# Minibinder mutations against a Phascolarctobacterium phage protein

The target is a phage protein from Phascolarctobacterium.

Target sequence: MAGLAKEFEQLGCWESATEEENIVIYGMDFEDEKVFIVFTDDMGKTPVDAKASLVAACYSEDDCFYWGKELENFAAWQHMCNEYKPGSSALLHALEVYELPKNKTK

Starting binder: MIRYSLPGYRIIEEERVELRVDGREQLIEVVIYEHEDPDAPLSYAVNIFFVRVFARERRLPILIGAAEFEDEEEAEDYVARVLRRLEARQ

Folding the sequences together gives this model.
């Protein structure tokens, strides 16, 4: 699994296979909030390009979808992880309030 | 059982569509929401997902589109644009 696997692991993310053999996703658990975040590219596939959009989706432990975010690129996620501890409530909040720098979704 | 939530909104449409994308049959879920506050500046929202199984036993909607709009026609136009792009990737 070339691409960003090592980079996600270094930020404290787990990796998971999917039912599609060529698609792997990354994620992070937030135990206090009882949710987890899943990262894909904007087509629901493995993020492999650090300069492409990165999609983060928040799910409950019961697999209810709560919200999603488009991050400008991998560096946006990396910056948050440099400011806040992996798995912390502060990191989750930073992700939840994130806004794209120039393009706001309407 | 997949459940969708968007704070401040209620679901007004939830549809599943099967499309061929990048040589594979994909199950697409389209969720359209209406804001509960009649004074909200963006009264409609759309989420679009691939429905995918990961870790073999979890069936999760993987977000591929999200946007908010002033009216329902704009939301419907967004859905049509996204589905058209996916169809073009056969």
């Amino acid at each position: 699994m070339a691409g960003l696997a090592k980079e996600f692991e270094q930020l404290g993310c787990w990796e998971s296979a999917t039912e599609e053999e060529n698609i792997v996703i990354y994620g992070m658990d937030f135990e206090d909030e009882k949710v987890f975040i899943v990262f894909t590219d904007d087509m629901g596939k493995t993020p492999v390009d650090a300069k492409a959009s990165l999609v983060a989706a928040c799910y409950s432990e019961d697999d209810c979808f709560y919200w999603g975010k488009e991050l400008e690129n991998f560096a946006a996620w990396q910056h948050m992880c440099n400011e806040y501890k992996p798995g912390s409530s502060a990191l989750l909040h930073a992700l939840e309030v994130y806004e794209l720098p120039k393009n706001k979704t309407k | 059982m997949i459940r969708y939530s968007l704070p401040g909104y209620r679901i007004i449409e939830e549809e599943r569509v099967e499309l061929r994308v990048d040589g594979r049959e994909q199950l697409i879920e389209v969720v359209i929401y209406e804001h509960e506050d009649p004074d909200a500046p963006l009264s409609y929202a759309v989420n679009i997902f691939f429905v995918r199984v990961f870790a073999r036993e979890r069936r999760l909607p993987i977000l591929i589109g999200a946007a908010e709009f002033e009216d329902e026609e704009e939301a419907e136009d967004y859905v049509a644009r996204v589905l058209r792009r996916l169809e073009a990737r056969q």

Every structure and outcome here reflects a prediction model's view of the interface, and none is a laboratory measurement.

## I62S/L63K/A67T

Predicted binding is much weaker for I62S/L63K/A67T than for the starting binder, the initial baseline. Binder Ile62 rests against target Thr40 and Gly44, and binder Leu63 against target Val55 and Gly68, while binder Ala67 has no lasting contact. The mutant cannot be placed reliably on the target, plausibly because a hydroxyl and a charge replace hydrophobic packing groups.

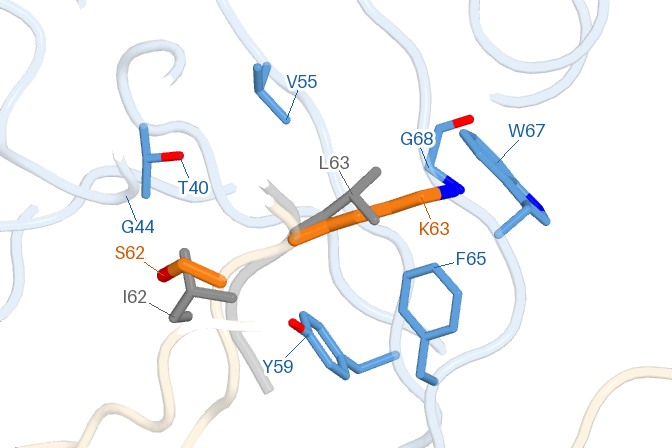
L63K and I62S near target Thr40, Gly44, Val55 and Gly68, with old side chains gray, new ones orange and target residues blue. The close-ups each come from a single predicted structure, whose polar contacts are dashed; some don't hold up in repeat predictions, and the text doesn't count them.

## R3H/F54N

R3H/F54N is predicted to destabilize the complex. In the baseline, binder Arg3 touches target Cys64 and forms a backbone hydrogen bond with target Phe65. Binder Phe54 covers target Ser16, Thr18 and Ile25, a surface that a small, polar asparagine may fill poorly. The model finds no dependable binding mode, and either mutation could be responsible.

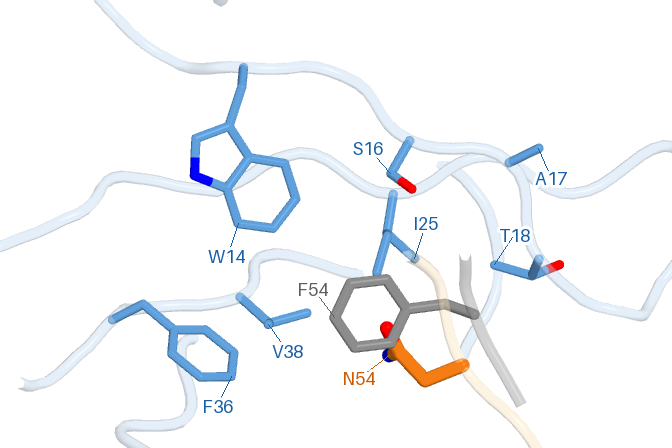
F54N beside target Ser16, Thr18 and Ile25.

## I64V/A66V

With I64V/A66V, predicted binding is much stronger. Shortening binder Ile64 keeps its contact with target Met43 but gives up target Asp42. Binder Ala66 had no consistent partner, whereas valine reaches target Gly68, Lys69 and Glu70.

Binder Leu63 also gains target Ala57 and binder Arg85 gains target Asp42, although some contacts disappear, including binder Phe54 with target Ile25. The added packing at 66 is a likely contributor, but neither mutation is tested alone. Both enter the baseline.

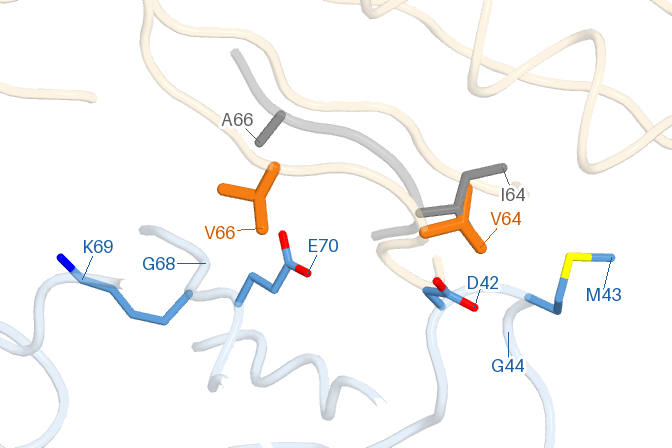
I64V and A66V with target Asp42, Met43, Gly68, Lys69 and Glu70.

## R3K/S5E/E57G

The R3K/S5E/E57G mutant is inferior by the score. Binder Lys3 only grazes target Cys64 and Phe65, losing the packing and backbone hydrogen bond of Arg3. Binder Glu5 loses serine's faint contact with target Phe65 and Tyr66, and binder position 57 has no regular partner before or after. Binder Ala55 also leaves target Thr18. Looser contact around these loops may explain the decline.

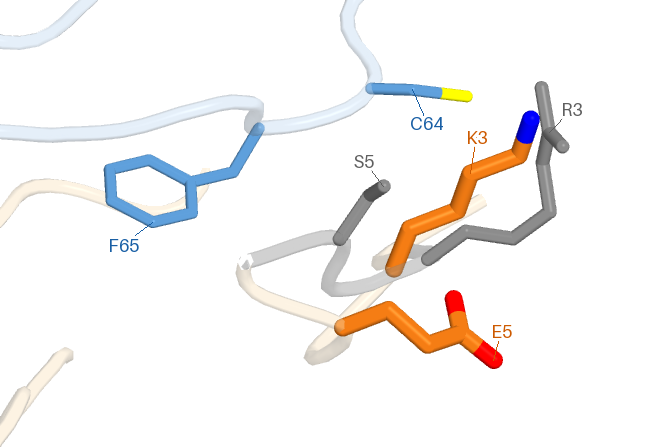
R3K and S5E near target Cys64 and Phe65.

## I62P/R81Q

I62P/R81Q is predicted to destabilize the complex severely, and no convincing arrangement of the chains emerges. In the baseline, binder Ile62 meets target Gly44 and binder Arg81 hydrogen-bonds to the backbone of target Lys106. Proline lacks a backbone NH and may distort the strand at 62, though the shorter glutamine could also matter.

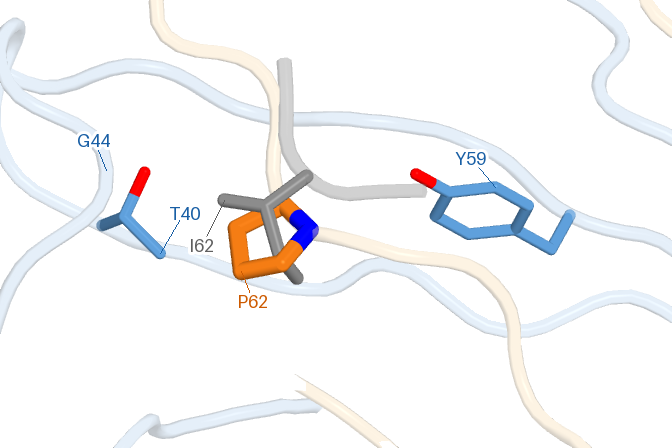
I62P near target Thr40, Gly44 and Tyr59.

## Q26K/R89H

Q26K/R89H is superior by the score. Binder Gln26 has no persistent contact in the baseline, but lysine forms a salt bridge with target Glu20. On the helix, binder His89 keeps arginine's packing against target Met43 and adds a hydrogen bond to target Lys45. Binder Arg56 also gains a backbone hydrogen bond to target Ser16.

Both mutations appear to improve charge matching, adding a positive group near a glutamate and removing one near a lysine. They are carried forward together.

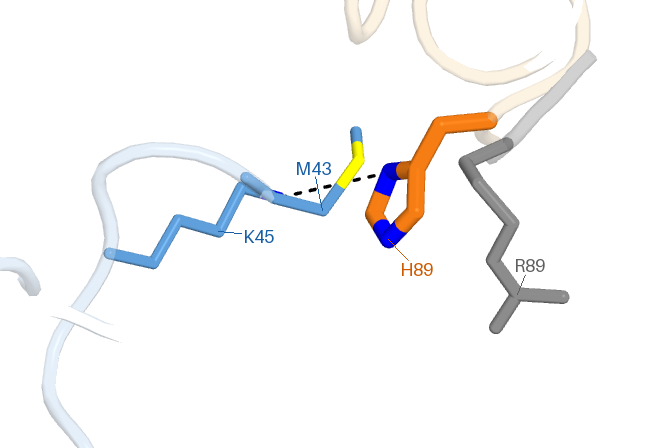
R89H alongside target Met43 and Lys45.

## S5E/R58H

Predicted binding weakens with S5E/R58H. Binder His58 still lies against target Phe36 and Asp63, and hydrogen-bonds to the latter. However, it loses arginine's salt bridge with that aspartate and its hydrogen bond to the backbone of target Glu61, which may account for the drop. Binder Glu5 gives up a marginal contact with target Phe65 and Tyr66, and binder Ala55 separates from target Thr18.

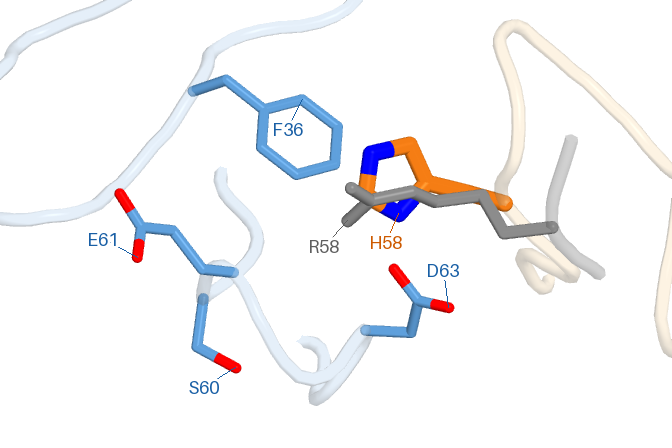
R58H with target Phe36, Glu61 and Asp63.

## R3H/R85E

By the score, R3H/R85E is far inferior. Binder position 3 is only loosely engaged with either side chain. Binder Arg85, in contrast, packs against target Asp42 and Met43, and holds the aspartate through a salt bridge and a hydrogen bond to its backbone. Glutamate merely brushes target Met43.

Binder Val66 also loses target Gly68 and Lys69, and binder Ala55 loses target Thr18. Reversing the charge beside an aspartate is the likelier cause.

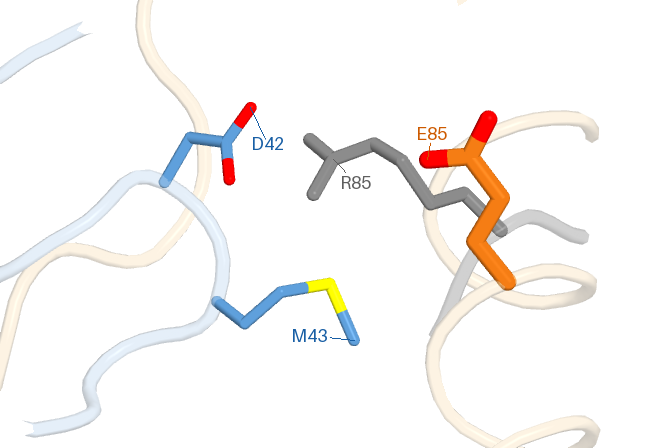
R85E next to target Asp42 and Met43.

## F54R/R58H/I62L

F54R/R58H/I62L is predicted to stabilize the complex. Binder Arg54 retains the packing and backbone hydrogen bonds that Phe54 now makes with target Glu19, and its charge may suit this acidic loop. Binder His58 again trades the salt bridge with target Asp63 for a hydrogen bond. Binder Leu62 touches target Thr40 as well as Gly44.

Nearby, binder Ala55 gains target Ile25, and backbone hydrogen bonds link binder Arg59 to target Asp63 and binder Leu63 to target Tyr59. Binder Arg56 loses its salt bridge with target Asp29. All three mutations join the baseline, although the S5E/R58H result suggests that histidine may be tolerated rather than helpful.

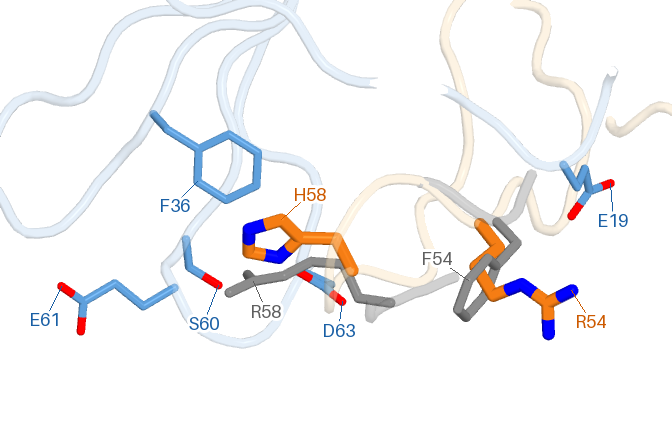
R58H and F54R with target Glu19, Phe36 and Asp63.

## F49I/A55K/L62F

For F49I/A55K/L62F, predicted binding is far weaker. The mutations alter the contacts of binder Phe49 with target Phe65, binder Ala55 with target Ile25, and binder Leu62 with target Thr40 and Gly44. The mutant's placement is uncertain. Loss of an aromatic pair, a charge against isoleucine and crowding at 62 are all possible causes.

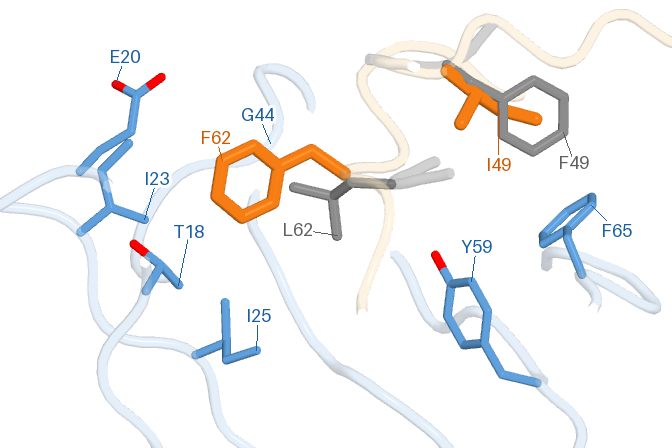
L62F and F49I with target Ile25, Gly44, Tyr59 and Phe65.

## R56I/L60V/L86I

A large destabilization of the complex is predicted for R56I/L60V/L86I, with no trustworthy binding mode. In the baseline, binder Arg56 lies against target Trp14 and Ser16, binder Leu60 against target Phe36, Tyr59 and Asp63, and binder Leu86 against target Met43. The replacements all branch close to the backbone and may not reach or fit these surfaces as well.

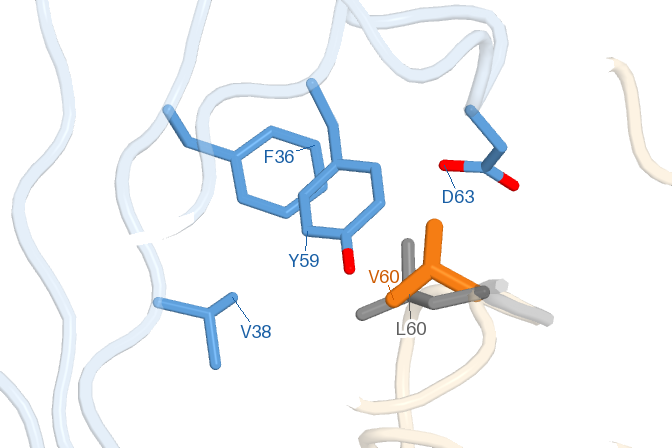
L60V among target Phe36, Val38, Tyr59 and Asp63.

## V53A/L60I

V53A/L60I is greatly inferior by the score. Binder Ile60 keeps leucine's partners, target Phe36, Tyr59 and Asp63. Trimming binder Val53 removes its contact with target Thr18, and neighboring Arg54 loses a backbone hydrogen bond to target Glu19. This points toward V53A, which may loosen the strand's hold on the target.

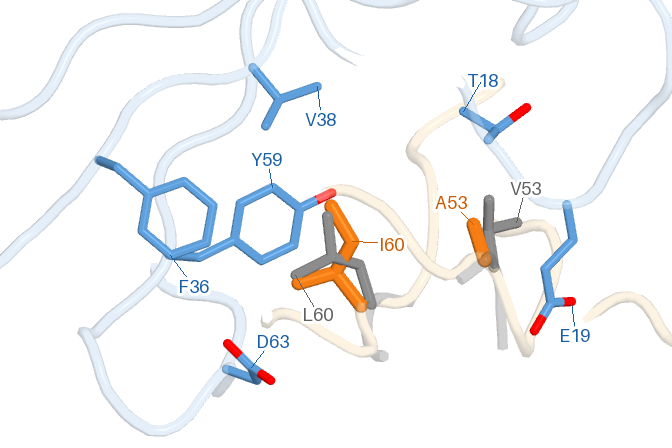
L60I and V53A with target Thr18, Glu19, Phe36 and Tyr59.

## S5E/E25D/L60I

Predicted binding is essentially unchanged by S5E/E25D/L60I. Binder position 5 stays peripheral, and position 25 has no stable contact either way. Binder Ile60 adds target Val38 to leucine's partners. Binder Arg56 regains its salt bridge with target Asp29, while binder Arg54 loses a backbone hydrogen bond with target Glu19. Isoleucine can apparently be accommodated at 60, but the baseline is retained.

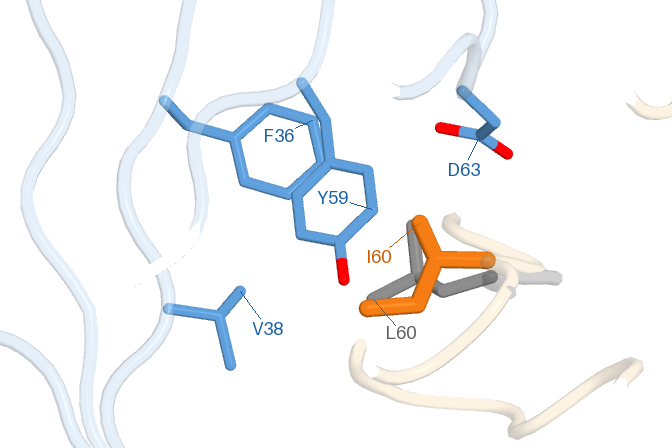
L60I with target Phe36, Val38, Tyr59 and Asp63.

## L27I/L60I

L27I/L60I is predicted to make the complex less stable. Binder position 27 makes no sustained contact with either side chain, and Ile60 keeps leucine's partners, so direct contacts do not explain the result.

Salt bridges shift elsewhere: binder Asp22 and Arg24 lose target Lys45 and Glu20, respectively, while binder Arg56 and Arg59 gain target Asp29 and Glu19. Binder Arg85 also stops packing against target Asp42. An indirect effect of L27I on its strand is possible.

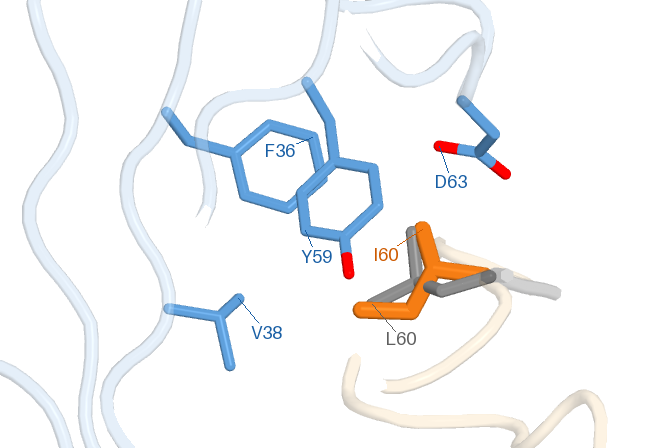
L60I surrounded by target Phe36, Val38, Tyr59 and Asp63.

## S5E/A55V

S5E/A55V is about level with the baseline by the score. Binder position 5 remains marginal, while binder Val55 keeps target Ile25 and adds Trp14. Binder Arg54 exchanges a backbone hydrogen bond with target Glu19 for a bond to the backbone of target Thr18, and binder Arg56 pairs with target Asp29. The gains and losses may cancel, and neither mutation is kept.

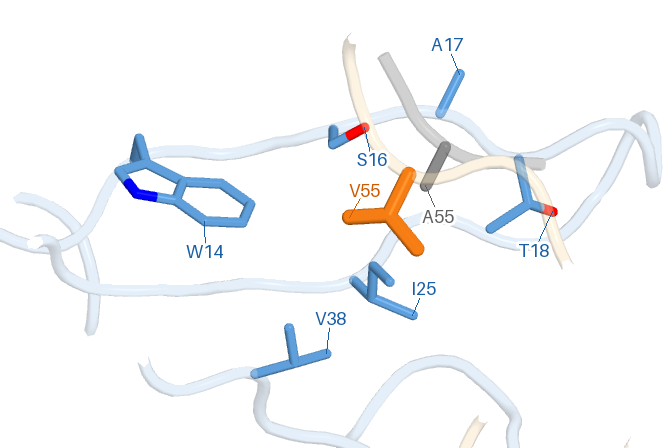
A55V near target Trp14, Thr18 and Ile25.

## S5E/P41V

S5E/P41V leaves predicted binding about the same. Binder position 5 only skims target Tyr66 before and after, and loop position 41 has no steady partner. Both seem to contribute little to the interface, and the baseline stands.

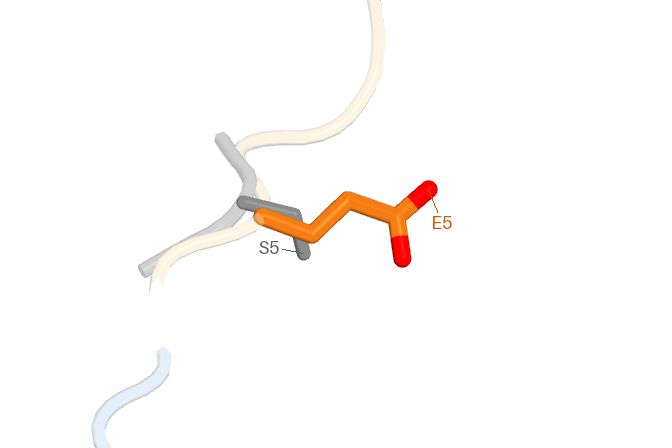
S5E, with no target residue close enough to be drawn.

## Final design

The best design is the baseline established by F54R/R58H/I62L, which carries Q26K/F54R/R58H/I62L/I64V/A66V/R89H relative to the start. Its interface is modelled with confidence, and its predicted binding is much stronger than the starting binder's.

Final sequence: MIRYSLPGYRIIEEERVELRVDGREKLIEVVIYEHEDPDAPLSYAVNIFFVRVRAREHRLPLLVGVAEFEDEEEAEDYVARVLRRLEAHQ

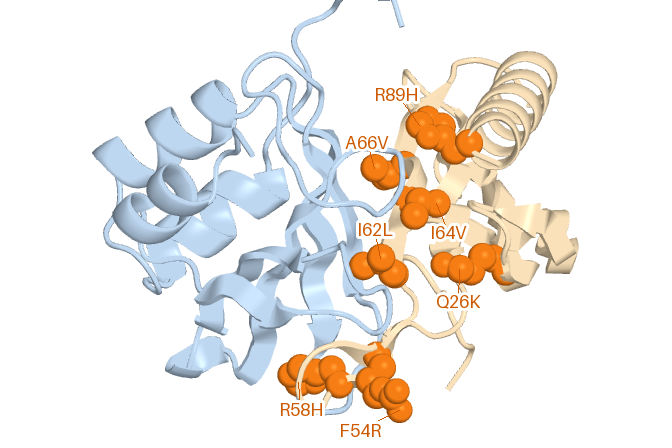
The whole final complex, with the target pale blue, the binder pale orange and side chains that differ from the start as orange spheres.

## What the target wants

The predictions favor nonpolar side chains along binder positions 60 to 66. Leu60 covers target Phe36 and Tyr59, Leu62 meets target Thr40 and Gly44, and Leu63 spans target Val55, Ala57, Phe65 and Gly68. Val66 reaches target Gly68 through Glu70, while Val64 and Leu86 share target Met43. Further support comes from binder Phe49 on target Phe65, Val53 on target Thr18, and alanine or valine at binder position 55 against target Ile25.

Around this packing, the predictions favor complementary polar groups: binder Arg24 and Lys26 for target Glu20, binder Arg85 for target Asp42, and binder Asp22 for target Lys45. Binder Arg54 lies along target Glu19, Arg56 against target Trp14 and Ser16, and His58 bonds to target Asp63. Binder positions 5 and 41 appear permissive.

The predictions argue against serine, proline or phenylalanine at binder position 62, lysine at 55 or 63, glutamate at 85, and smaller side chains at 49, 53, 54, 56 or 60. Each was tested alongside other mutations, so these individual preferences remain inferences.